Researcher: The target is a Rieske (2Fe-2S) protein, with this sequence: MGQWIEACGTDEISEGAMRSITLEGKEILLARASDRFYAAENRCPHMGARLSEGALAGTVVTCPRHGSRFALTDGKVIEWAKLPPIISKVSKMIRRPRGLLTFPVKVENGRISVEI

The starting antibody Fv, numbered sequentially along each chain, is: VH: DVQLQESGPSLVKPSQTLSLTCSVTGDLIELEYLSWIRKFPGNRLEYMGYVNLDGEAFYNPSLKSRISITRDTSKNQYYLDLNSVTTEDTATYYCANSILDYWGQGTLVTVSA VL: DIVLTQSPATLSVTPGNSVSLSCRASQSVSNYLHWYQQKSHESPRLLIKYTGIRDSGIPSRFRGRGRGTRFRLSINSVETEDFGMYFCQQSYSDFATFGGGTKLEIK

Structure prediction before any mutation:
Amino acid sequence: MGQWIEACGTDEISEGAMRSITLEGKEILLARASDRFYAAENRCPHMGARLSEGALAGTVVTCPRHGSRFALTDGKVIEWAKLPPIISKVSKMIRRPRGLLTFPVKVENGRISVEI
Amino acid sequence: DVQLQESGPSLVKPSQTLSLTCSVTGDLIELEYLSWIRKFPGNRLEYMGYVNLDGEAFYNPSLKSRISITRDTSKNQYYLDLNSVTTEDTATYYCANSILDYWGQGTLVTVSA
Amino acid sequence: DIVLTQSPATLSVTPGNSVSLSCRASQSVSNYLHWYQQKSHESPRLLIKYTGIRDSGIPSRFRGRGRGTRFRLSINSVETEDFGMYFCQQSYSDFATFGGGTKLEIK
């Protein structure tokens, strides 16, 4: 169903680095860890902060807004944002924990492609 | 971006209630909940409490019997009331958003007879 | 309450030199440790969030590290605009607490 779209060259992402790129109108997080490349939605499932502005430790990304952590290997929640002690039950600010949507990546001839 | 600005009296007498307003404009998604913080002479910062978008508040236990934080949704205004003040409540008062990355300019309140 | 102890209280430095400021927590705060700068007559400015993530617009000479109970803020090649107060703040507990601050001043 998906379509492979070329994102960038492998030399544009250093080991341990992340960047944001827009592919077909989707804001995609690209990351390099242990000489492998990973792709995920760039907007944090919690409140939509840009994950590319956070931190990457191994394959785990930390959201810069509230500190949620996700594994880039499969999108699983490592740690959901710590909530304040009093959260309105009707507040739209509260989100159920949700994994990060990830995308297949391939590298051909020094070029990174993502299946959207 | 969200913008915050404190307003209220700069001088309050002992035993009175200190009342301040925080006016909020801009992207309210970045506000989430509204915090009050104060800085005493000598540069000590104290987190006073917050109020969420439904008007539910959480207070620093050291202030719990004297503090009220409320809001008026129609005006995007948030209020701090601190009862029974003493000279030890002299401080610069700030409002800030939930994660404390947007702060008002601060307002100095002096408690003096 | 989680007590944050900052050291040194005052740090004198010649511009161009590098410094390191310390923040110690009375109990673990995981990575929920943040750093602020406050210059005279200004509001606190967030520098570093979640131990090591620079806030938007913060120069790369500011770096945070640490975990658990011990944290440091490094400023490489201090510039004249960097002088002022520096506070750490934790968001691990139900309400935030701040360190007592480190004053960075010109030598």

Modeller: All the structures and effects discussed here come from computation, with no experimental measurement.

Researcher: Would you expect light-chain Y50W, in CDR-L2, to help this binder engage the target?

Modeller: No, it is predicted to hinder engagement. Tryptophan is bulkier than Tyr50 and lacks its hydroxyl, but neither the starting design nor the mutant settles into a reliable pose, so contacts cannot explain the result. The starting design remains the current lead.

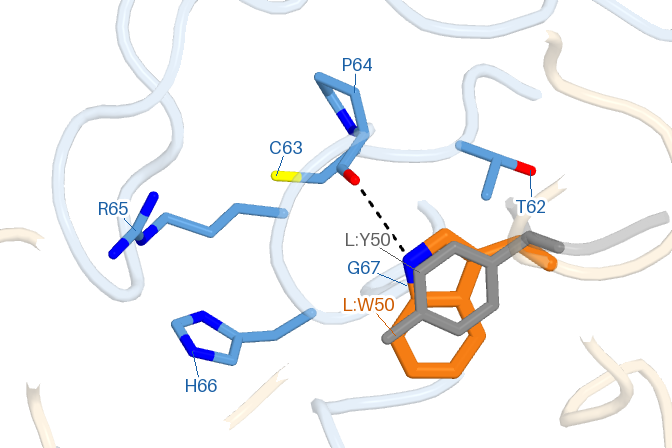
Light-chain Y50W near target Pro64, Arg65, His66 and Gly67, with the old side chain gray, the new one orange and target residues blue. Throughout, dashed lines are the polar contacts of just the one model drawn; only those that persist from model to model count as bonds in the text.

Researcher: Do heavy-chain Y33F and D101E together improve recognition of the target?

Modeller: No, predicted recognition worsens. Tyr33 in CDR-H1 loses its hydroxyl, and Asp101 in CDR-H3 becomes a longer acid. With no dependable pose before or after, neither change can be singled out, and both are dropped.

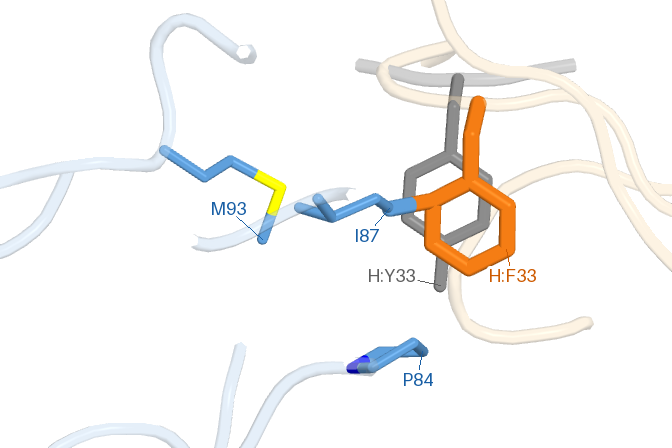
Heavy-chain Y33F beside target Pro84, Ile87 and Met93.

Researcher: How does a mutant with heavy-chain I99Q and light-chain Y92I compare with the current lead?

Modeller: It probably underperforms it. A hydrophobic CDR-H3 residue turns polar, and CDR-L3 gives up an aromatic ring. The binder's placement is still uncertain, leaving no contacts to interpret, and the current lead stands.

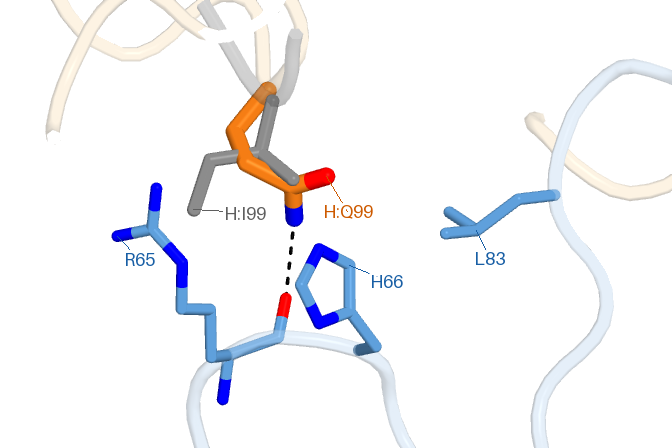
Heavy-chain I99Q with target Arg65, His66 and Leu83.

Researcher: Is the binder any worse after heavy-chain F58L?

Modeller: No, it is predicted to bind better. A credible pose now appears, with Leu58 in CDR-H2 resting against target Pro85 and Ile86. A smaller aliphatic side chain may fit this hydrophobic stretch of loop more easily than a rigid ring, although Phe58 offers no reliable contacts for comparison. This mutant becomes the current lead.

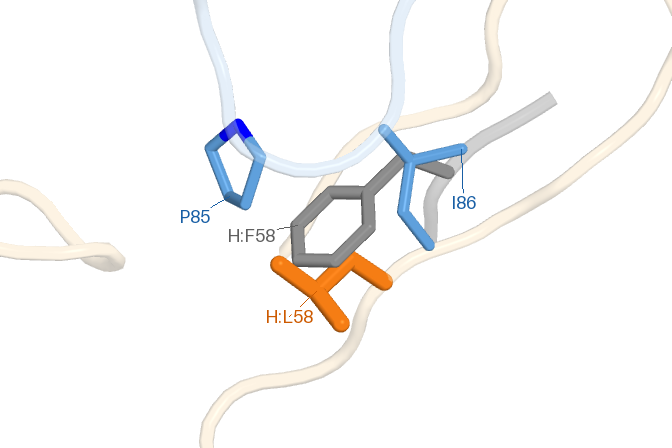
Heavy-chain F58L next to target Pro85 and Ile86.

Researcher: If we swap in heavy-chain I99L, does the binder hold the target any differently?

Modeller: Yes, its modelled hold weakens, and the pose becomes uncertain. Ile99 makes no consistent contact with the target in the current lead, so no lost contact accounts for this. Its branching close to the backbone might help shape CDR-H3. Ile99 stays.

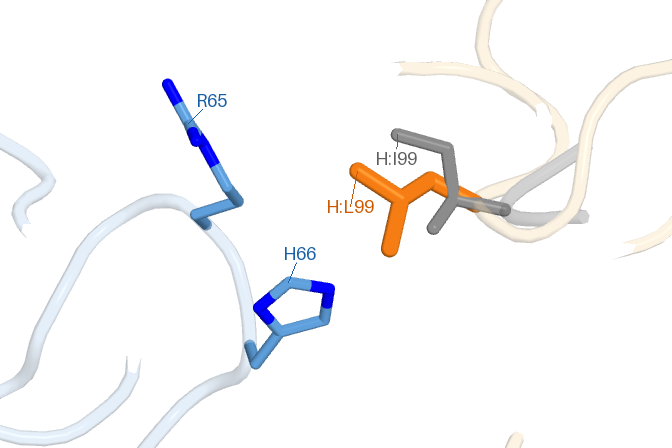
Heavy-chain I99L near target Arg65 and His66.

Researcher: Is the interaction likely to be reinforced by light-chain S91R, in CDR-L3?

Modeller: No, it is likely left about as it is. Serine and arginine alike only graze target Lys82. Elsewhere, heavy-chain Glu32 trades target Ser91 and Met93 for a salt bridge with target Arg95, and heavy-chain Asp54 loses its hydrogen bond to target Ser88. Heavy-chain Ile99 now meets target Arg65, and light-chain Tyr32 hydrogen-bonds to the backbone of target Lys82. These gains and losses may cancel out, and the mutation is not kept.

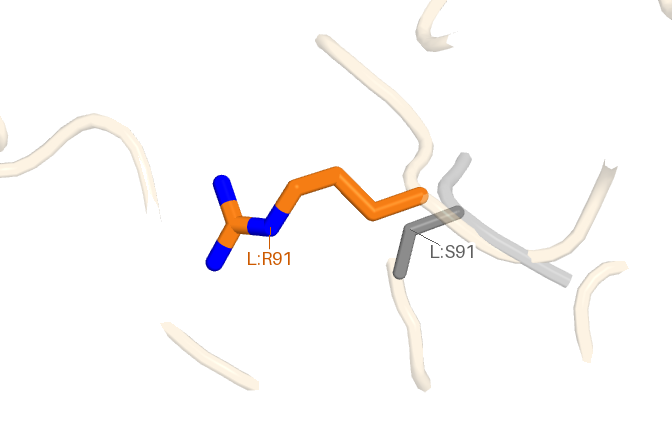
Light-chain S91R, with no target residue close enough to be drawn.

Researcher: Would you expect heavy-chain Y50S with light-chain D94L to help engagement?

Modeller: No, the pair should hinder it, and the prediction no longer gives a trustworthy pose. In the current lead, heavy-chain Tyr50 in CDR-H2 lies against target Ile86 and hydrogen-bonds to its backbone, while light-chain Asp94 in CDR-L3 touches target Pro85. Serine is probably too short to stand in for the tyrosine, but the leucine could also be responsible. Neither is carried forward.

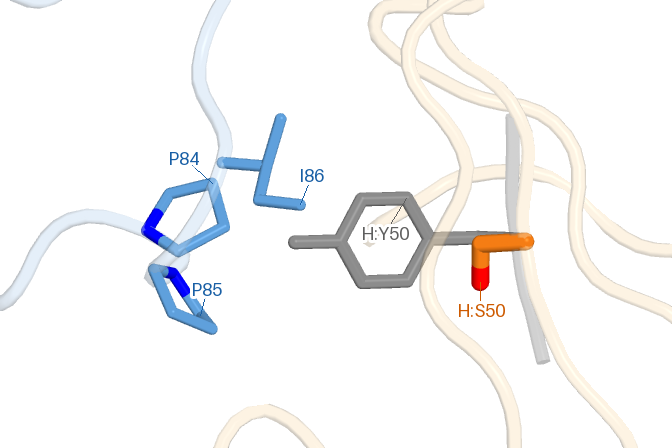
Heavy-chain Y50S, laid onto the earlier design's pose, with target Pro84, Pro85 and Ile86.

Researcher: Does combining heavy-chain E32L with light-chain S30E improve recognition?

Modeller: No, predicted recognition worsens sharply, and no clear pose survives. Heavy-chain Glu32 in CDR-H1 hydrogen-bonds to target Ser91 and leans on both it and target Met93; leucine cannot make that bond. Light-chain Ser30 in CDR-L1 hydrogen-bonds to target Glu79, so a glutamate there would bring like charges together. Either could be costly, and both are discarded.

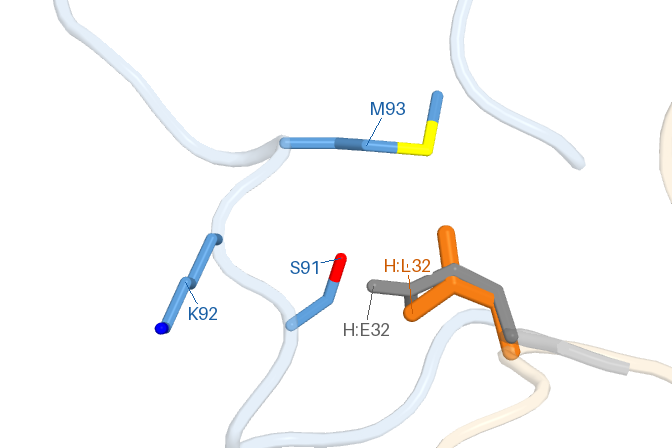
Heavy-chain E32L, laid onto the earlier design's pose, with target Ser91, Lys92 and Met93.

Researcher: How does light-chain K49F measure up against the current lead?

Modeller: It probably underperforms by a wide margin. Lys49 is a framework residue, yet it sits against target Pro64, and with phenylalanine the binder has no convincing placement. A broad, stiff ring may not fit where a slender, flexible chain does, or the positive charge may matter. Lys49 is retained.

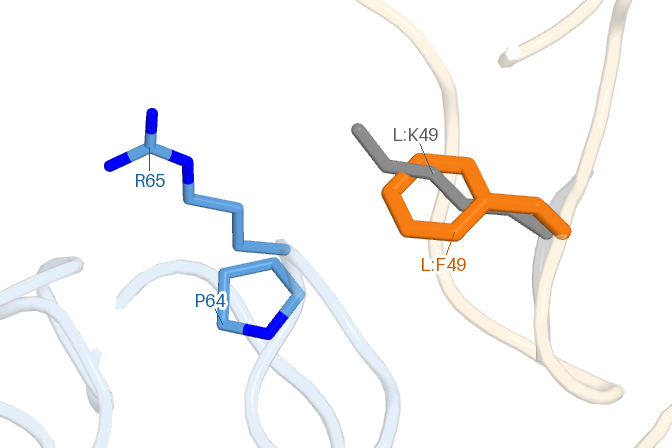
Light-chain K49F, laid onto the earlier design's pose, near target Pro64 and Arg65.

Researcher: Is this a worse binder after light-chain N31R?

Modeller: Yes, it is predicted to bind far worse. Asn31 in CDR-L1 only brushes target Thr62 and Arg69, both on strands, and the arginine mutant loses the defined pose. Since there is little contact to lose, I suspect the added positive charge near target Arg69. The current lead is unchanged.

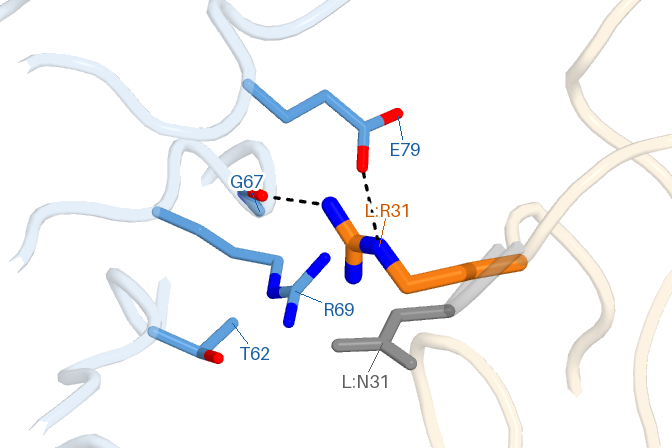
Light-chain N31R among target Thr62, Gly67, Arg69 and Glu79.

Researcher: If we swap in light-chain K49D, does the hold on the target change?

Modeller: Yes, the modelled hold is much weaker, with no reliable pose. Aspartate reverses the charge and is probably too short to reproduce the lysine's contact with target Pro64. Taken with the phenylalanine result, this suggests the site prefers a long, flexible, positive side chain, though shape and charge cannot be separated. Lys49 stays.

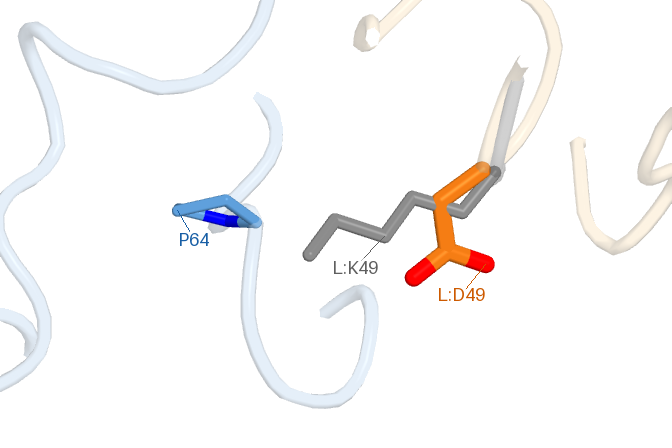
Light-chain K49D, laid onto the earlier design's pose, beside target Pro64.

Researcher: Are heavy-chain D54E and light-chain N31Y together likely to reinforce the interaction?

Modeller: Yes, it is likely reinforced. Where the light-chain asparagine hardly reaches the target, Tyr31 spreads across target Thr62, Gly67, Arg69 and Glu79 and hydrogen-bonds to the Gly67 backbone. A neutral ring plausibly covers this patch without the repulsion an arginine would meet. In CDR-H2, heavy-chain Asp54 hydrogen-bonds to target Ser88 and the backbone of target Lys89; the longer Glu54 gives up those bonds and lies along target Ser88, Val90 and Ser91.

Other contacts shift too. Heavy-chain Glu32 exchanges its hydrogen bond to target Ser91 for a salt bridge with target Arg65 and a hydrogen bond to target His66. Heavy-chain Glu30 gains a backbone hydrogen bond with target Arg65, while heavy-chain Tyr50 comes away from target Ile86. The credit belongs to the pair, and this mutant becomes the current lead.

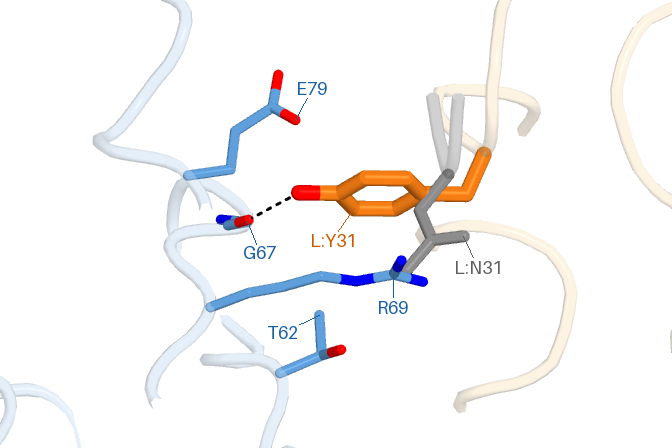
Light-chain N31Y with target Thr62, Gly67, Arg69 and Glu79.

Researcher: Would you expect heavy-chain Y33K to help engagement?

Modeller: No, it is predicted to hinder it severely. Tyr33 nestles against target Pro84 and Met93, and with lysine the pose is no longer dependable. Those nonpolar side chains probably suit a flat ring better than a charged amine. The earlier phenylalanine came with another mutation, so the hydroxyl's importance remains unknown. Tyr33 is kept.

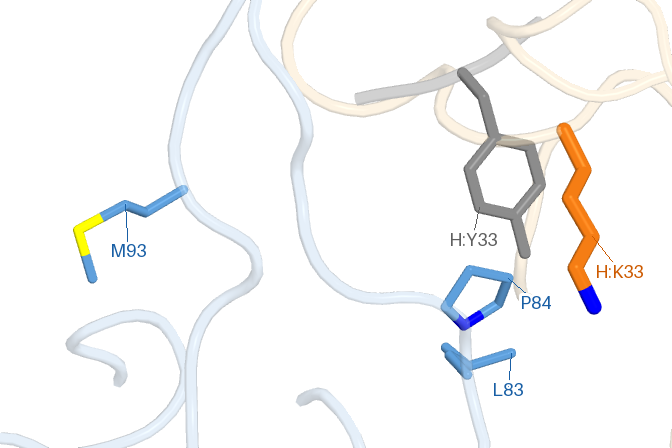
Heavy-chain Y33K near target Leu83, Pro84 and Met93.

Researcher: Do heavy-chain E56D and light-chain I53L confer better recognition?

Modeller: No, predicted recognition is far worse, although a pose remains. In CDR-H2, heavy-chain Glu56 touches target Ser88 and hydrogen-bonds to its backbone, whereas Asp56 contacts target Ile86 and Val90, perhaps awkward neighbours for a charge. In CDR-L2, light-chain Leu53 meets target Gly54, Ala55 and Pro64 just as isoleucine does.

The mutant also loses the packing of heavy-chain Glu32 with target Met93, heavy-chain Glu54 with target Ser91, and light-chain Lys49 with target Pro64. Small changes seem to loosen the wider interface, but I cannot say which mutation is responsible. Neither is kept.

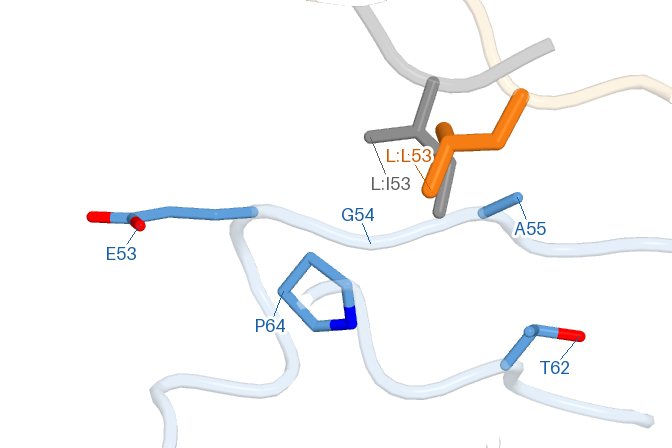
Light-chain I53L with target Glu53, Gly54, Ala55, Thr62 and Pro64.

Researcher: How does heavy-chain Y50D compare with the current lead?

Modeller: It probably falls far short, and its placement is unresolved. Tyr50 now rests on target Pro84 and hydrogen-bonds to the backbone of target Pro85. Aspartate lacks the ring and the reach, and brings a charge to a hydrophobic loop. As the serine mutant also hints, a large side chain seems to be needed here, so Tyr50 remains.

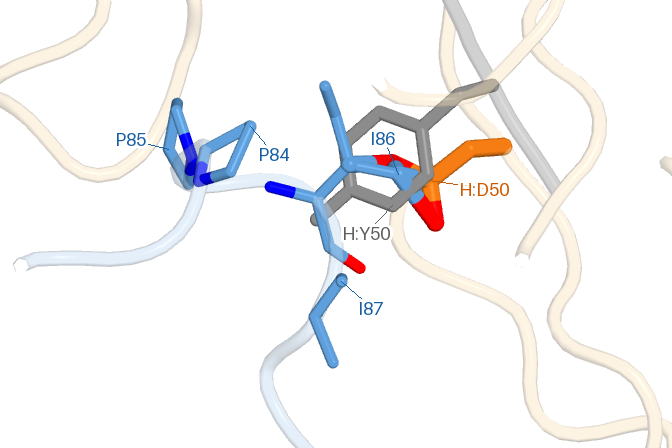
Heavy-chain Y50D beside target Pro84, Pro85, Ile86 and Ile87.

Researcher: Does light-chain Y50P leave us with a worse binder?

Modeller: Yes, binding is predicted to be much worse, with no settled pose. This tyrosine runs along target Pro64, Arg65, His66 and Gly67, hydrogen-bonding to the backbone from Arg65 through Gly67. Proline offers neither the aromatic surface nor the hydroxyl, and may distort CDR-L2. Tryptophan also fares worse in the starting design, which suggests that a large ring alone is not enough. The tyrosine stays.

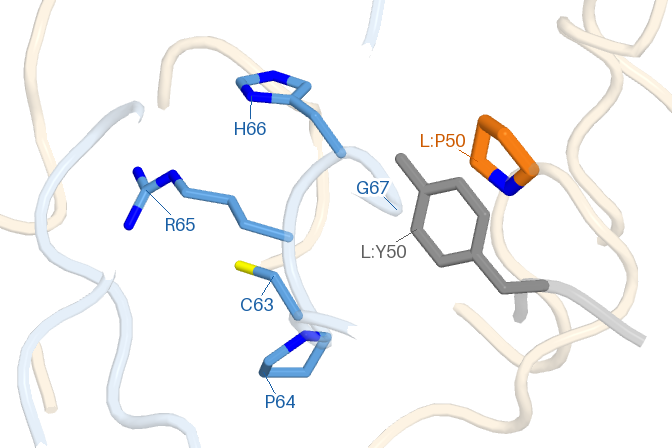
Light-chain Y50P with target Cys63, Pro64, Arg65, His66 and Gly67.

Researcher: If we swap in heavy-chain E56G, does the binder hold on any differently?

Modeller: Yes, it is predicted to hold on better. Glycine gives up the glutamate's hydrogen bond to the backbone of target Ser88 and only skims that residue. Heavy-chain Glu54 also leaves target Ser88, and light-chain Tyr32 stops packing against target Glu79, so the contacts do not explain the gain. Removing an acid next to a largely hydrophobic loop may help, which would fit the aspartate mutant, or glycine may relax CDR-H2. This mutant becomes the current lead.

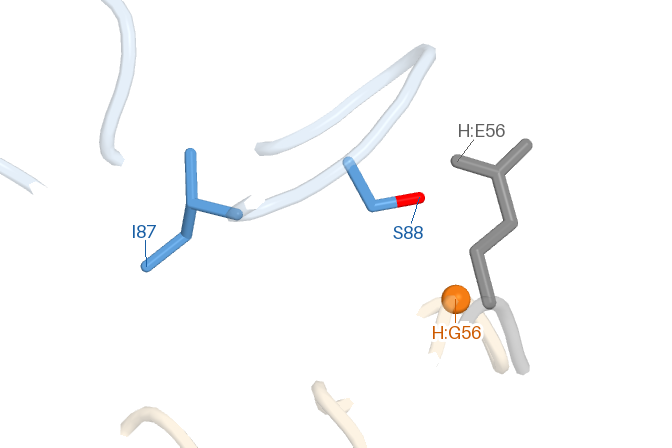
Heavy-chain E56G near target Ile87 and Ser88.

Researcher: Which design comes out best overall?

Modeller: That one, carrying heavy-chain D54E, E56G and F58L with light-chain N31Y. It is predicted to bind far better than the starting design, though confidence in its interface is only moderate. Its sequence is: VH: DVQLQESGPSLVKPSQTLSLTCSVTGDLIELEYLSWIRKFPGNRLEYMGYVNLEGGALYNPSLKSRISITRDTSKNQYYLDLNSVTTEDTATYYCANSILDYWGQGTLVTVSA VL: DIVLTQSPATLSVTPGNSVSLSCRASQSVSYYLHWYQQKSHESPRLLIKYTGIRDSGIPSRFRGRGRGTRFRLSINSVETEDFGMYFCQQSYSDFATFGGGTKLEIK

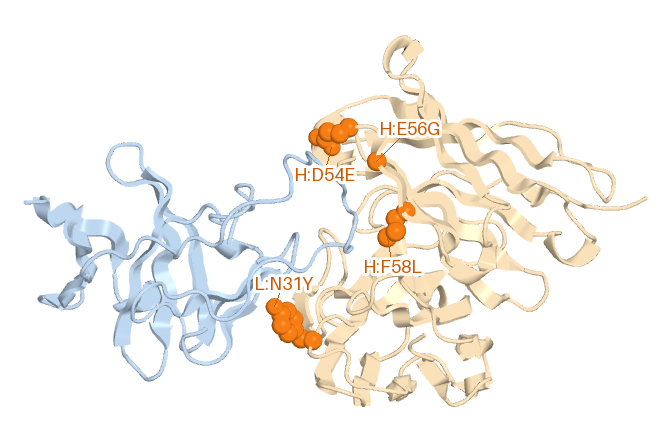
The whole final complex, with the target pale blue, the binder pale orange and side chains that differ from the start shown as orange spheres.

Researcher: What does this target want from a binder?

Modeller: The predictions favor a hold on two main surfaces. Around target Pro64 to Gly67, they favor light-chain Tyr50 for packing and backbone hydrogen bonds, flanked by flexible Lys49 and hydrophobic Ile53. Acids at heavy-chain 32 and 101 pair with target Arg65, and heavy-chain Ile99 lies against it. Light-chain Tyr31 extends this surface to target Arg69 and Glu79, while light-chain Tyr32 and Tyr92 reach target Lys82.

Along target Pro84 to Met93, they favor mostly nonpolar contact: tyrosine at heavy-chain 33 and 50, leucine at 58, and glycine at 56, with heavy-chain Glu54 reaching target Val90 and Ser91.

They disfavor replacing heavy-chain Tyr33 or Tyr50 with charged residues, losing light-chain Tyr50 or Lys49, and placing arginine at light-chain 31. Even conservative swaps such as heavy-chain I99L can lower predicted binding, and a hydrogen bond like that of heavy-chain Glu56 is not always worth preserving.